# Side-chain swaps in an antibody Fv against immunity protein 50

The target was immunity protein 50 of a polymorphic toxin system from the Rhizobium/Agrobacterium group.

Target sequence: MVIDNFDDLPLAKCWEYRFVEELVVKRISPVGFLDIKMVLTKQVPASSERITVHFDQCVEFRPDRMFILSGLDLQIEPKRSAFFEEVRFRIFDRENDAFEFLCGGFIFEIANVP

Starting Fv, numbered sequentially along each chain: VH: EVQLEQSGAELMKPGASVKISCKATGYTFTDSEMEWIKQRPGHSLEWIGEIDPKNGATYYNEKVKGKVTFTADASSNTAYMQLSSLTSEDSAVYYCARDKYGIHYWGQGTTLTVSS VL: DIELTQSPATLSVTPGDSVSLSCRASQSVQNYLHWYQQKSHESPRLLIKYANDLQSGIPSRFSGSGSGTDFTLSINSVETEDFGVYFCQQSGSSLVTFGGGTKLDIK

The two are predicted to dock like this:
């Protein structure tokens, strides 16, 4: 199942997936845009239930030193930027302030694990 | 302690221009956007727009296009809002505010009175 | 633009009463709705962020609930310091808007 728009965001049930298993930050353009991938789990350790979210056209990535160790409350809030016209969302952790960045879009991928 | 200190009340004639200042202390000025909000007597709050002090980029509410100009001076930690071609509709209290996970920190407000 | 409609416009109560203030959005803002208090001649004060997250330093008699289009601010046992105007504000779209306010008056 793929969720890629704000109106369908609640279908991802991202509030159930509180733990970062994988974080990948990839530079994709000479102008400084990033792609950010998060793999989130419901439990630590040994969780088979995962959700993957991809954020594209990301800027201003600001991770906190403790974010990978804490459970999080992922928020995807509509945001505009006069400087980066591609920006549509602010991504942040409401519970622990573990990270903040801006992005153009997101894609949640929910895979069944056999 | 985060504080936003605005310039004092202004009494202006129609057609004039005015510049309202907002000096920030207690945080890194360039780390968050500065919001500007208008409140006419007996009316609700109206979002005017914002400036990113890091790069000077601005975004204005369409309703105030051409009326307002935001600037920021990182060396003095001060944001500015200029209003032009003043009319009685511009008489209001104007707030600067810092948006950091909600519009939590507000200046004390600057009262602008435009009268003939 | 997302329109926020607050009701009632004015609510008269005595200290000790419990009250609920309504904010309705013209389209879903999910949980991206915030509540402010404004006393006479003062700046707005953030009370609740993201529908139900009580801001640090705000008394626990304040609480928020709702999601989508319908939101409620509740005040258990109103105190004399609580009289003033209450505004909702949404960040569920790129354009910030405020509700018209609910005035909480002493009866």
């Amino acid at each position: 199942m793929v969720i890629d728009n704000f109106d369908d965001l609640p279908l991802a049930k991202c509030w159930e997936y509180r733990f970062v298993e994988e974080l990948v930050v990839k530079r994709i353009s000479p102008v400084g845009f990033l792609d950010i991938k998060m793999v989130l789990t419901k439990q630590v350790p040994a969780s088979s239930e995962r959700i993957t979210v991809h954020f594209d056209q990301c800027v201003e990535f600001r991770p906190d030193r403790m974010f990978i160790l804490s459970g999080l409350d992922l928020q995807i809030e509509p945001k505009r930027s006069a400087f980066f016209e591609e920006v549509r969302f602010r991504i942040f952790d409401r519970e622990n302030d573990a990270f903040e960045f801006l992005c153009g879009g997101f894609i949640f991928e929910i895979a069944n694990v056999p | 302690e985060v504080q936003l200190e605005q310039s004092g009340a202004e009494l202006m004639k129609p057609g004039a221009s005015v510049k309202i200042s907002c000096k920030a202390t207690g945080y890194t000025f360039t780390d968050s956007e500065m919001e500007w909000i208008k409140q006419r007597p007996g009316h609700s709050l109206e979002w005017i727009g914002e400036i990113d002090p890091k790069n000077g980029a601005t975004y204005y509410n369409e309703k105030v296009k051409g009326k307002v100009t935001f600037t920021a001076d990182a060396s003095s930690n001060t944001a500015y809002m200029q209003l032009s071609s003043l009319t009685s509709e511009d008489s209001a209290v104007y707030y600067c505010a810092r948006d950091k996970y909600g519009i939590h920190y507000w200046g004390q407000g600057t009262t602008l009175t435009v009268s003939s | 633009d997302i329109e926020l409609t607050q009701s009632p416009a004015t609510l008269s109560v005595t200290p000790g009463d419990s009250v609920s203030l309504s904010c309705r959005a013209s389209q879903s803002v999910q949980n991206y709705l915030h509540w402010y208090q404004q006393k006479s001649h003062e700046s707005p004060r953030l009370l609740i962020k993201y529908a139900n997250d009580l801001q640090s330093g705000i008394p626990s008699r304040f609480s928020g609930s709702g999601s989508g289009t319908d939101f409620t601010l509740s005040i258990n046992s109103v105190e004399t310091e609580d009289f003033g105007v209450y505004f909702c504000q949404q960040s569920g779209s790129s354009l910030v808007t405020f509700g018209g306010g609910t005035k909480l008056d002493i009866k």

All structures and effects on binding were inferred from computational predictions, and none was measured.

## Trial 1: VH Ser59 and VL Pro32

The predicted effect of serine in place of VH Tyr59 and proline in place of VL Tyr32 was to weaken binding greatly. In the parent (the best design so far), VH Tyr59 lay against target Arg80, while VL Tyr32 contacted target Phe6, Ile76, Glu77 and Pro78. The variant could not be placed reliably, possibly because both positions lost substantial packing surface.

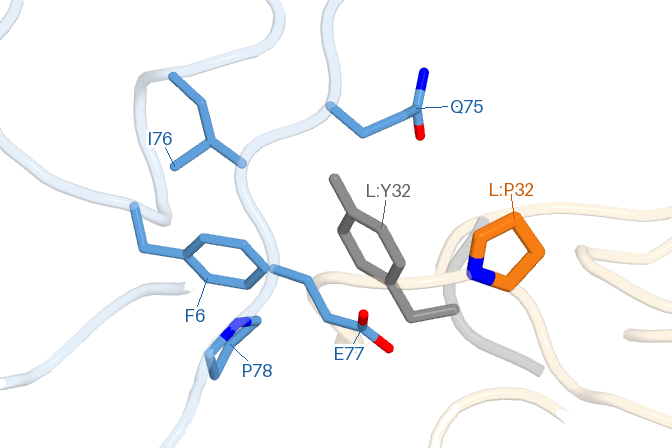
Proline (orange) in place of VL Tyr32 (gray) is overlaid on the parent's pose beside target Phe6, Ile76, Glu77 and Pro78 (blue). Here and below, any dashes link polar atoms that lie close in one sampled model; the text follows the consensus of the predictions, so the two can differ.

## Trial 2: VH Val101 and VL Asn91

With valine in place of VH Tyr101 and asparagine in place of VL Ser91, the Fv was predicted to bind far less tightly. The original residues had hydrogen-bonded to target Glu100 and Glu77, respectively. Valine's side chain cannot form such a bond, but without a dependable structure the loss could not be traced to either swap.

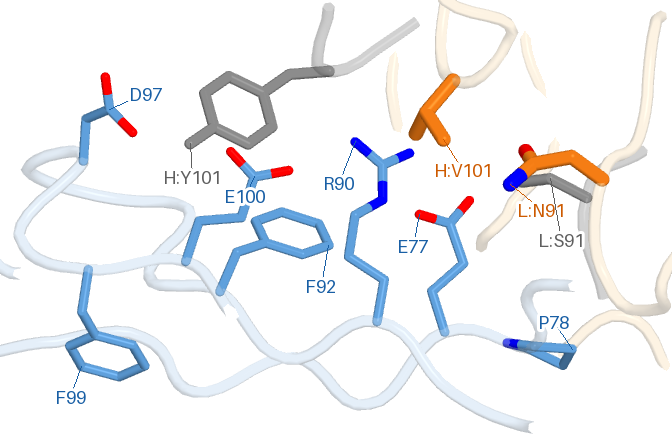
VH Val101 and VL Asn91 are overlaid on the parent's pose near target Glu77 and Glu100.

## Trial 3: VH Asn52 and VL Gln53

Asparagine in place of VH Asp52, with glutamine in place of VL Asp53, appeared unfavorable to modelled binding. VH Asp52 had sat near the like-charged target Glu60, and VL Asp53 had grazed target Arg94. Relieving a repulsion might have been expected to help, so the old contacts did not explain the result, and the new pose was uncertain.

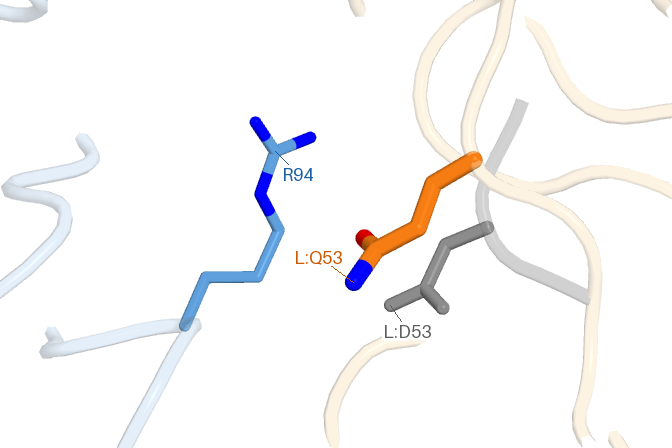
Glutamine in place of VL Asp53 is shown beside target Arg94.

## Trial 4: VH Tyr31 and VH Trp57

Tyrosine in place of VH Asp31 and tryptophan in place of VH Ala57 sharply weakened predicted binding. VH Asp31 had only brushed target Arg62, whereas the methyl group of VH Ala57 rested on target Ala82 and Phe83. No reliable complex emerged, perhaps because an indole ring was too bulky to sit against this target loop.

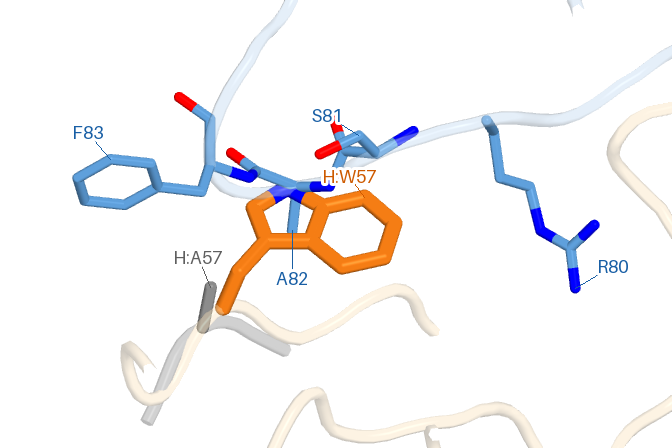
VH Trp57 is overlaid on the parent's pose beside target Ala82 and Phe83.

## Trial 5: VH Pro35, VL Trp32 and VL Phe50

Given proline in place of VH Glu35, tryptophan in place of VL Tyr32 and phenylalanine in place of VL Tyr50, the Fv was expected to bind much less tightly. VL Tyr32 had hydrogen-bonded to the backbone of target Ile76, and VL Tyr50 to target Glu77. VH Glu35 had no steady target contact, although proline there could have distorted the domain. The pose was unresolved, and the three effects could not be separated.

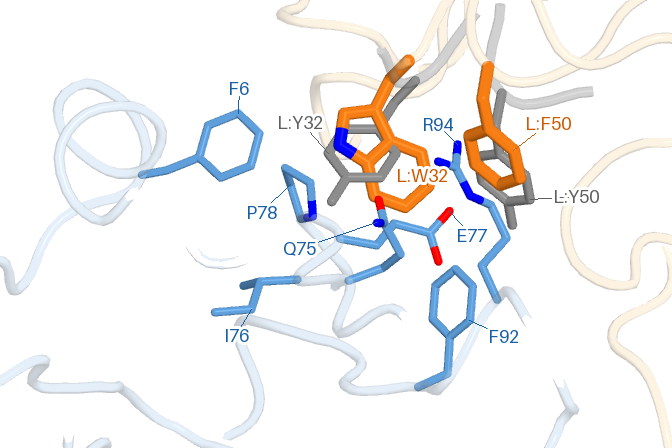
VL Trp32 and VL Phe50 are shown with target Phe6, Ile76, Glu77, Phe92 and Arg94.

## Trial 6: VH Met57 and VL Glu52

Methionine in place of VH Ala57 and glutamate in place of VL Asn52 seemed highly unfavorable to computed binding. VL Asn52 had made only marginal contact with target Arg94. The variant had no trustworthy pose, again consistent with limited room between VH position 57 and target Ala82 and Phe83, although that swap was not tested alone.

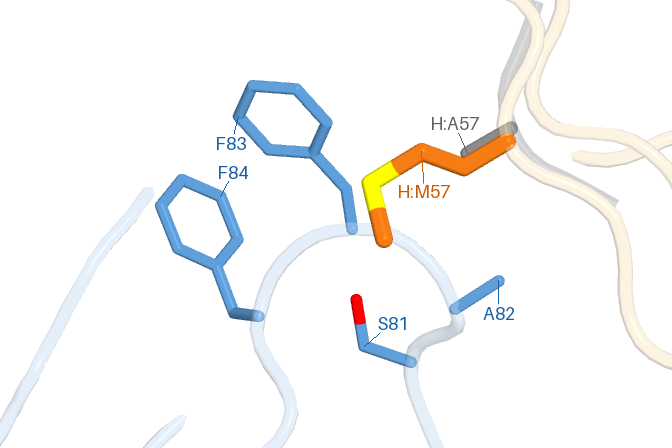
VH Met57 is superimposed on the parent's pose near target Ala82 and Phe83.

## Trial 7: VH Asp101 and VL Asn50

The modelled effect of aspartate in place of VH Tyr101 and asparagine in place of VL Tyr50 was much weaker binding. New contacts could not be assigned. In the parent's geometry, aspartate would have faced the acidic target Glu100, and asparagine would probably have covered less of target Glu77, Phe92 and Arg94 than the tyrosine ring had.

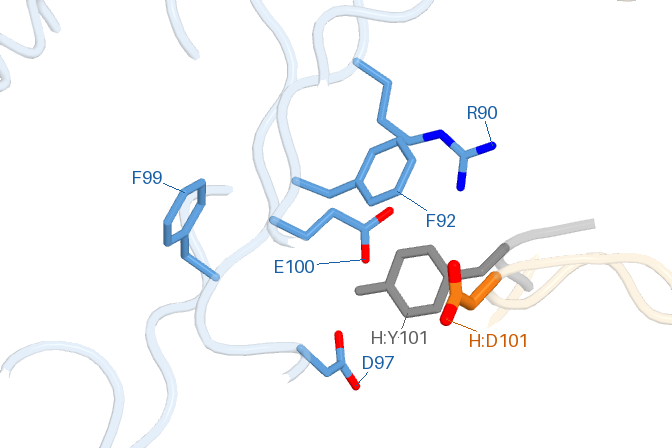
VH Asp101 is overlaid on the parent's pose near target Arg90, Asp97 and Glu100.

## Trial 8: VH Ser33, VL Thr31 and VL Tyr95

With serine in place of VH Glu33, threonine in place of VL Asn31 and tyrosine in place of VL Leu95, the Fv was predicted to bind far more loosely. VH Glu33 had formed a salt bridge with target Lys79, and VL Asn31 a hydrogen bond with target Gln75, while VL Leu95 had no consistent partner. Losing the charge pair was a plausible cause, but no credible pose was available to confirm it.

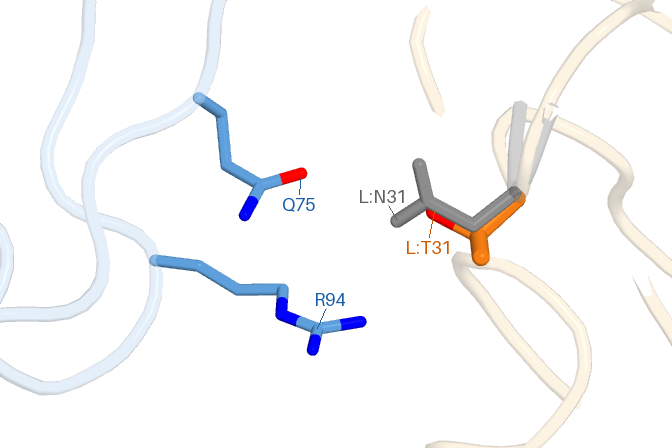
VL Thr31 is superimposed on the parent's pose near target Gln75 and Arg94.

## Trial 9: VH Arg101 and VL Glu53

Arginine in place of VH Tyr101, combined with glutamate in place of VL Asp53, appeared strongly unfavorable to predicted binding. The variant was not placed with confidence, and the parent's contacts offered no clear explanation. Arginine could in principle have paired with target Glu100, and the VL swap kept a negative charge near target Arg94.

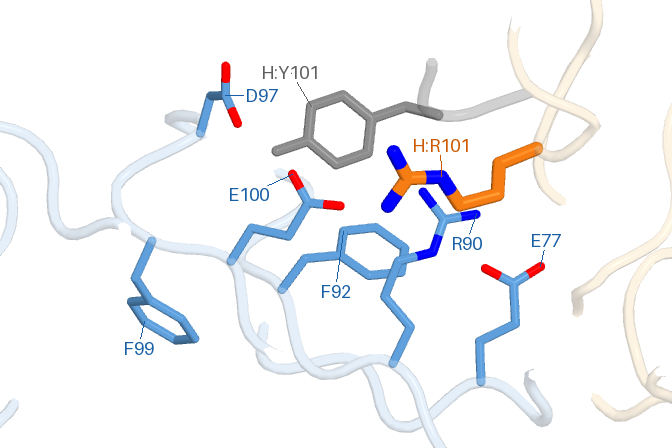
VH Arg101 is overlaid on the parent's pose among target Arg90, Phe92, Asp97 and Glu100.

## Trial 10: VL Thr91 and VL Leu94

The computed effect of threonine in place of VL Ser91 and leucine in place of VL Ser94 was to strengthen binding. VL Thr91 kept the hydrogen bond to target Glu77 and added packing against it. Where VL Ser94 had met only target Arg80, leucine also reached Pro78, Lys79 and Arg88, probably lying along the proline ring and the hydrocarbon stems of the basic residues. VH Tyr59 gained contact with target Ala82. Both swaps were carried into the new parent.

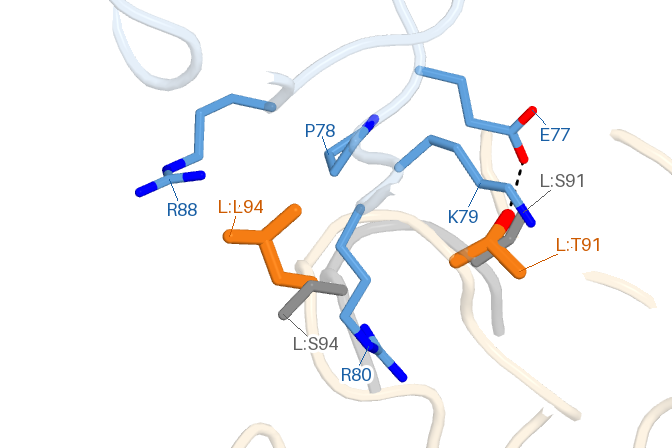
VL Thr91 and VL Leu94 are shown with target Glu77, Pro78, Lys79, Arg80 and Arg88.

## Trial 11: VH Asn101, VL Gly53 and VL Asp94

With asparagine in place of VH Tyr101, glycine in place of VL Asp53 and aspartate in place of VL Leu94, the Fv was expected to bind less tightly than the new parent. VL Asp94 formed a salt bridge with target Arg80 but gave up Pro78, Lys79 and Arg88. VH Asn101 hydrogen-bonded to target Arg90 and Asp97 instead of Glu100, and VL Gly53 made no steady contact. Elsewhere, VL Tyr32 and VL Tyr50 lost hydrogen bonds to target Gln75 and Arg90. The new polar contacts apparently did not repay these losses.

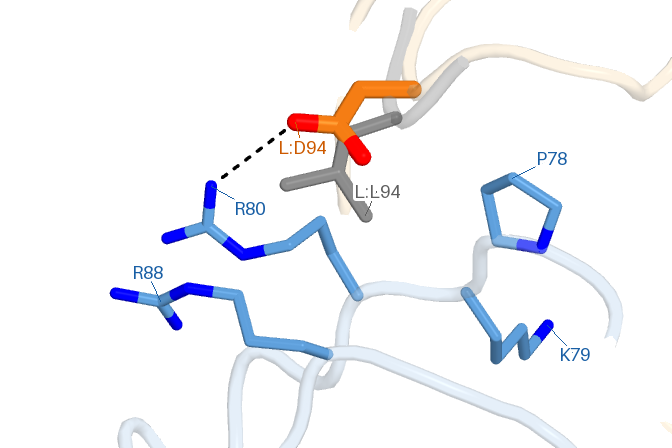
Aspartate in place of VL Leu94 is shown with target Pro78, Lys79, Arg80 and Arg88.

## Trial 12: VL Gln32, VL Arg94 and VL Phe95

Glutamine in place of VL Tyr32, arginine in place of VL Leu94 and phenylalanine in place of VL Leu95 seemed very unfavorable to modelled binding. No dependable pose was found. Glutamine removed the ring that had covered target Phe6, Ile76 and Glu77, and arginine may have been repelled by target Lys79, Arg80 and Arg88.

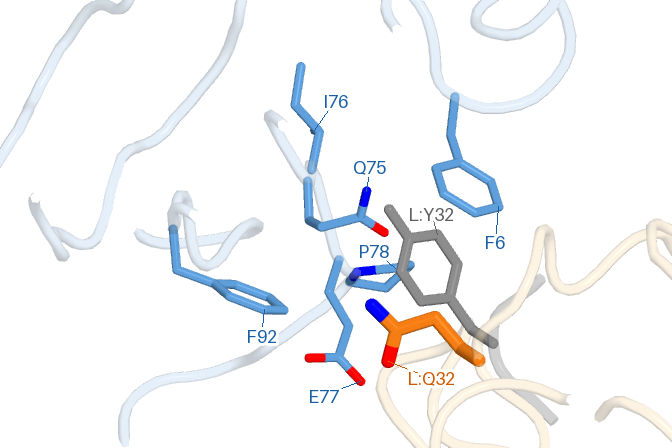
VL Gln32 is superimposed on the parent's pose beside target Phe6, Ile76 and Glu77.

## Trial 13: VH Lys59 and VL Pro92

Lysine in place of VH Tyr59 and proline in place of VL Gly92 greatly weakened predicted binding. The Fv adopted a different pose. VH Lys59 formed a salt bridge with target Glu60, whereas the tyrosine had rested on Arg80 and Ala82. VL Pro92 met target Val31, whereas the glycine had skimmed Phe6 and Pro78. The shift suggested that the original arrangement did not accommodate one or both swaps.

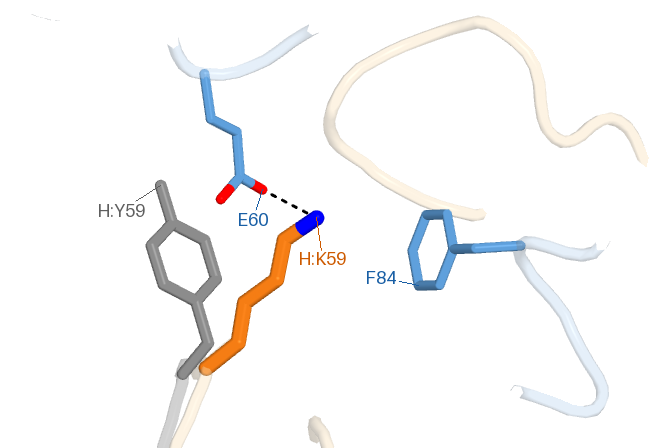
Lysine in place of VH Tyr59 is shown near target Glu60 and Phe84, with the parent laid onto the new pose.

## Trial 14: VH Gly57, VH Arg101 and VL Ile96

Given glycine in place of VH Ala57, arginine in place of VH Tyr101 and isoleucine in place of VL Val96, the Fv was predicted to bind more tightly, and it became the parent. Where the tyrosine had hydrogen-bonded to target Glu100, VH Arg101 formed salt bridges with both Asp97 and Glu100 and lay against Arg90 and Phe92. VH Gly57 hardly touched target Ala82 and Phe83, but VH Glu33 and the backbone of VH Thr58 gained hydrogen bonds to the Ala82 backbone. Removing the methyl group may have allowed a closer approach. VL Ile96, like the valine, had no steady target contact.

The same arginine had accompanied a large predicted loss in trial 9, so its value appeared to depend on the surrounding sequence.

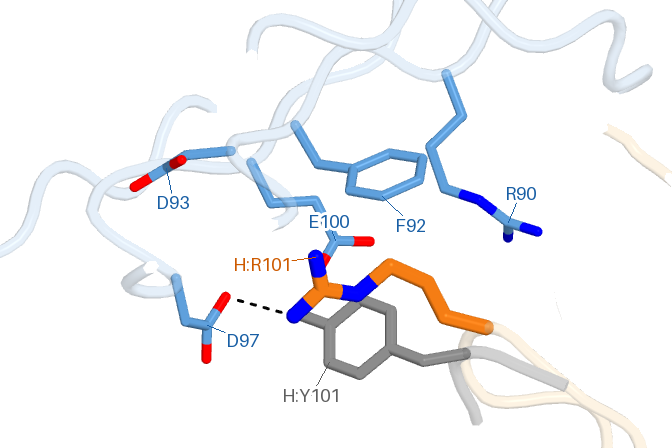
Arginine in place of VH Tyr101 is shown with target Arg90, Phe92, Asp97 and Glu100.

## Trial 15: VH Glu101 and VL Pro92

Placed in this parent, glutamate in place of VH Arg101 and proline in place of VL Gly92 appeared highly unfavorable to computed binding. The pose was uncertain. Charge reversal probably turned attraction to target Asp97 and Glu100 into repulsion, although the proline, also present in trial 13, could have contributed.

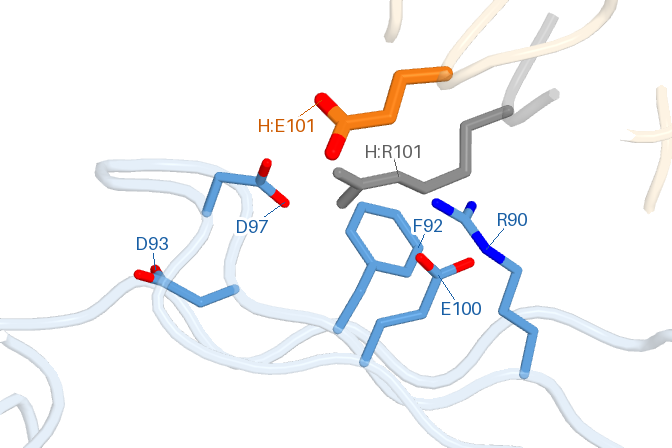
Glutamate in place of VH Arg101 is shown near target Arg90, Asp97 and Glu100.

## Trial 16: VL Trp53 and VL Trp94

The predicted effect of tryptophan in place of both VL Asp53 and VL Leu94 was to weaken binding severely. No reliable complex was obtained. Tryptophan may have overfilled the leucine's site among target Pro78, Lys79, Arg80 and Arg88, or crowded target Arg94, which the aspartate had only grazed.

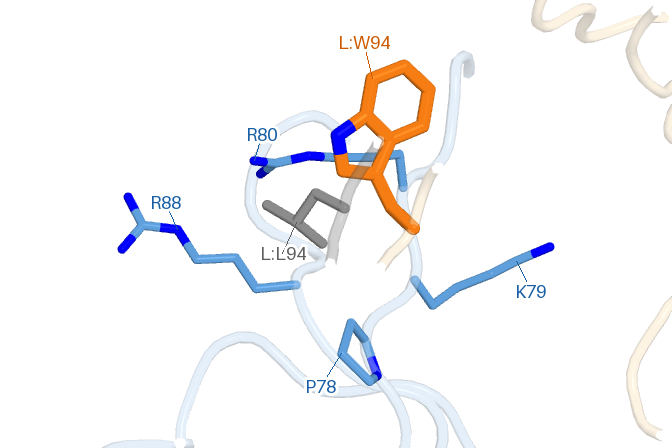
Tryptophan in place of VL Leu94 is shown with target Pro78, Lys79, Arg80 and Arg88.

## Trial 17: VH Leu59 and VL Phe32

With leucine in place of VH Tyr59 and phenylalanine in place of VL Tyr32, the Fv was expected to bind more tightly, and both swaps were kept. VH Leu59 contacted target Arg80, Ser81 and Ala82, where the parent's tyrosine had reached only Arg80. VL Phe32 lost hydrogen bonds to target Gln75 and the Ile76 backbone, but stayed against Phe6, Ile76 and Glu77 and added Pro78. VH Glu33 also lost its bond to target Ala82, and VL Tyr50 its contacts with target Glu77. Broader nonpolar packing seemed to outweigh these losses.

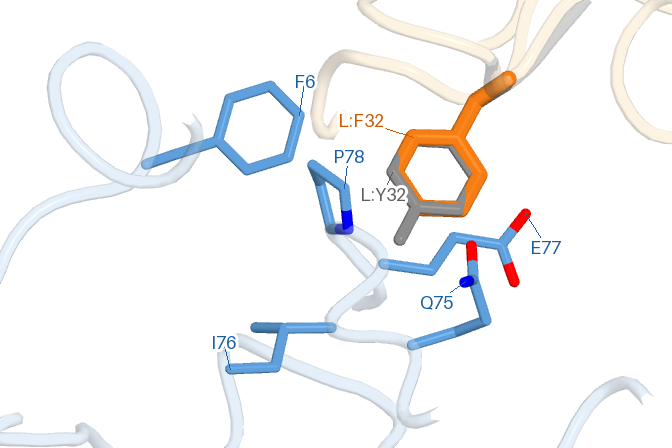
Phenylalanine in place of VL Tyr32 is shown with target Phe6, Gln75, Ile76, Glu77 and Pro78.

## The resulting design and the target's preferences

Trial 17 gave the best design, with a confidently modelled interface and far better predicted binding than the starting Fv. It carried Gly57, Leu59 and Arg101 in VH, and Phe32, Thr91, Leu94 and Ile96 in VL.

Final sequence: VH: EVQLEQSGAELMKPGASVKISCKATGYTFTDSEMEWIKQRPGHSLEWIGEIDPKNGGTLYNEKVKGKVTFTADASSNTAYMQLSSLTSEDSAVYYCARDKRGIHYWGQGTTLTVSS VL: DIELTQSPATLSVTPGDSVSLSCRASQSVQNFLHWYQQKSHESPRLLIKYANDLQSGIPSRFSGSGSGTDFTLSINSVETEDFGVYFCQQTGSLLITFGGGTKLDIK

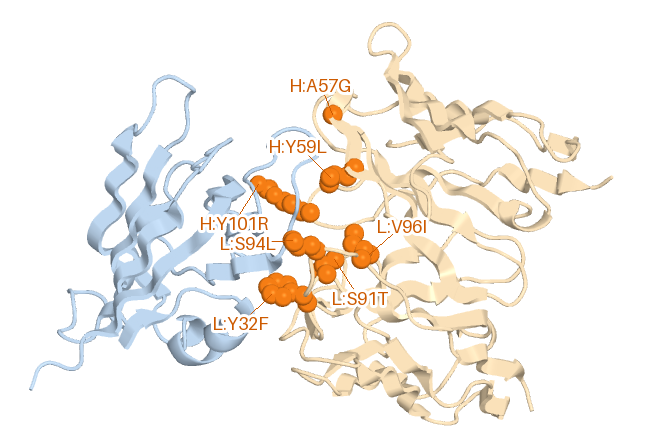
The final complex is shown with the target in pale blue, the Fv in pale orange and the changed side chains as orange spheres.

The predictions favored close packing along the target stretch from Ile76 to Ala82: phenylalanine at VL 32, leucines at VL 94 and VH 59, threonine at VL 91 bonding to target Glu77, and glycine at VH 57. Complementary charges accompanied this packing, with VH Glu33 and VH Glu50 facing target Lys79, and VH Arg101 facing target Glu100. VL Tyr50 supplied a ring against target Phe92 and Arg94, and the amides VL Gln30 and VL Asn31 bonded to the target's Phe6 backbone and Gln75.

The predictions disfavored designs with bulk at VH 57, an acid at VH 101, a charged or very large residue at VL 94, no aromatic ring at VL 32, or proline at VL 92. Because every trial combined swaps, each of these single-position preferences remained an inference.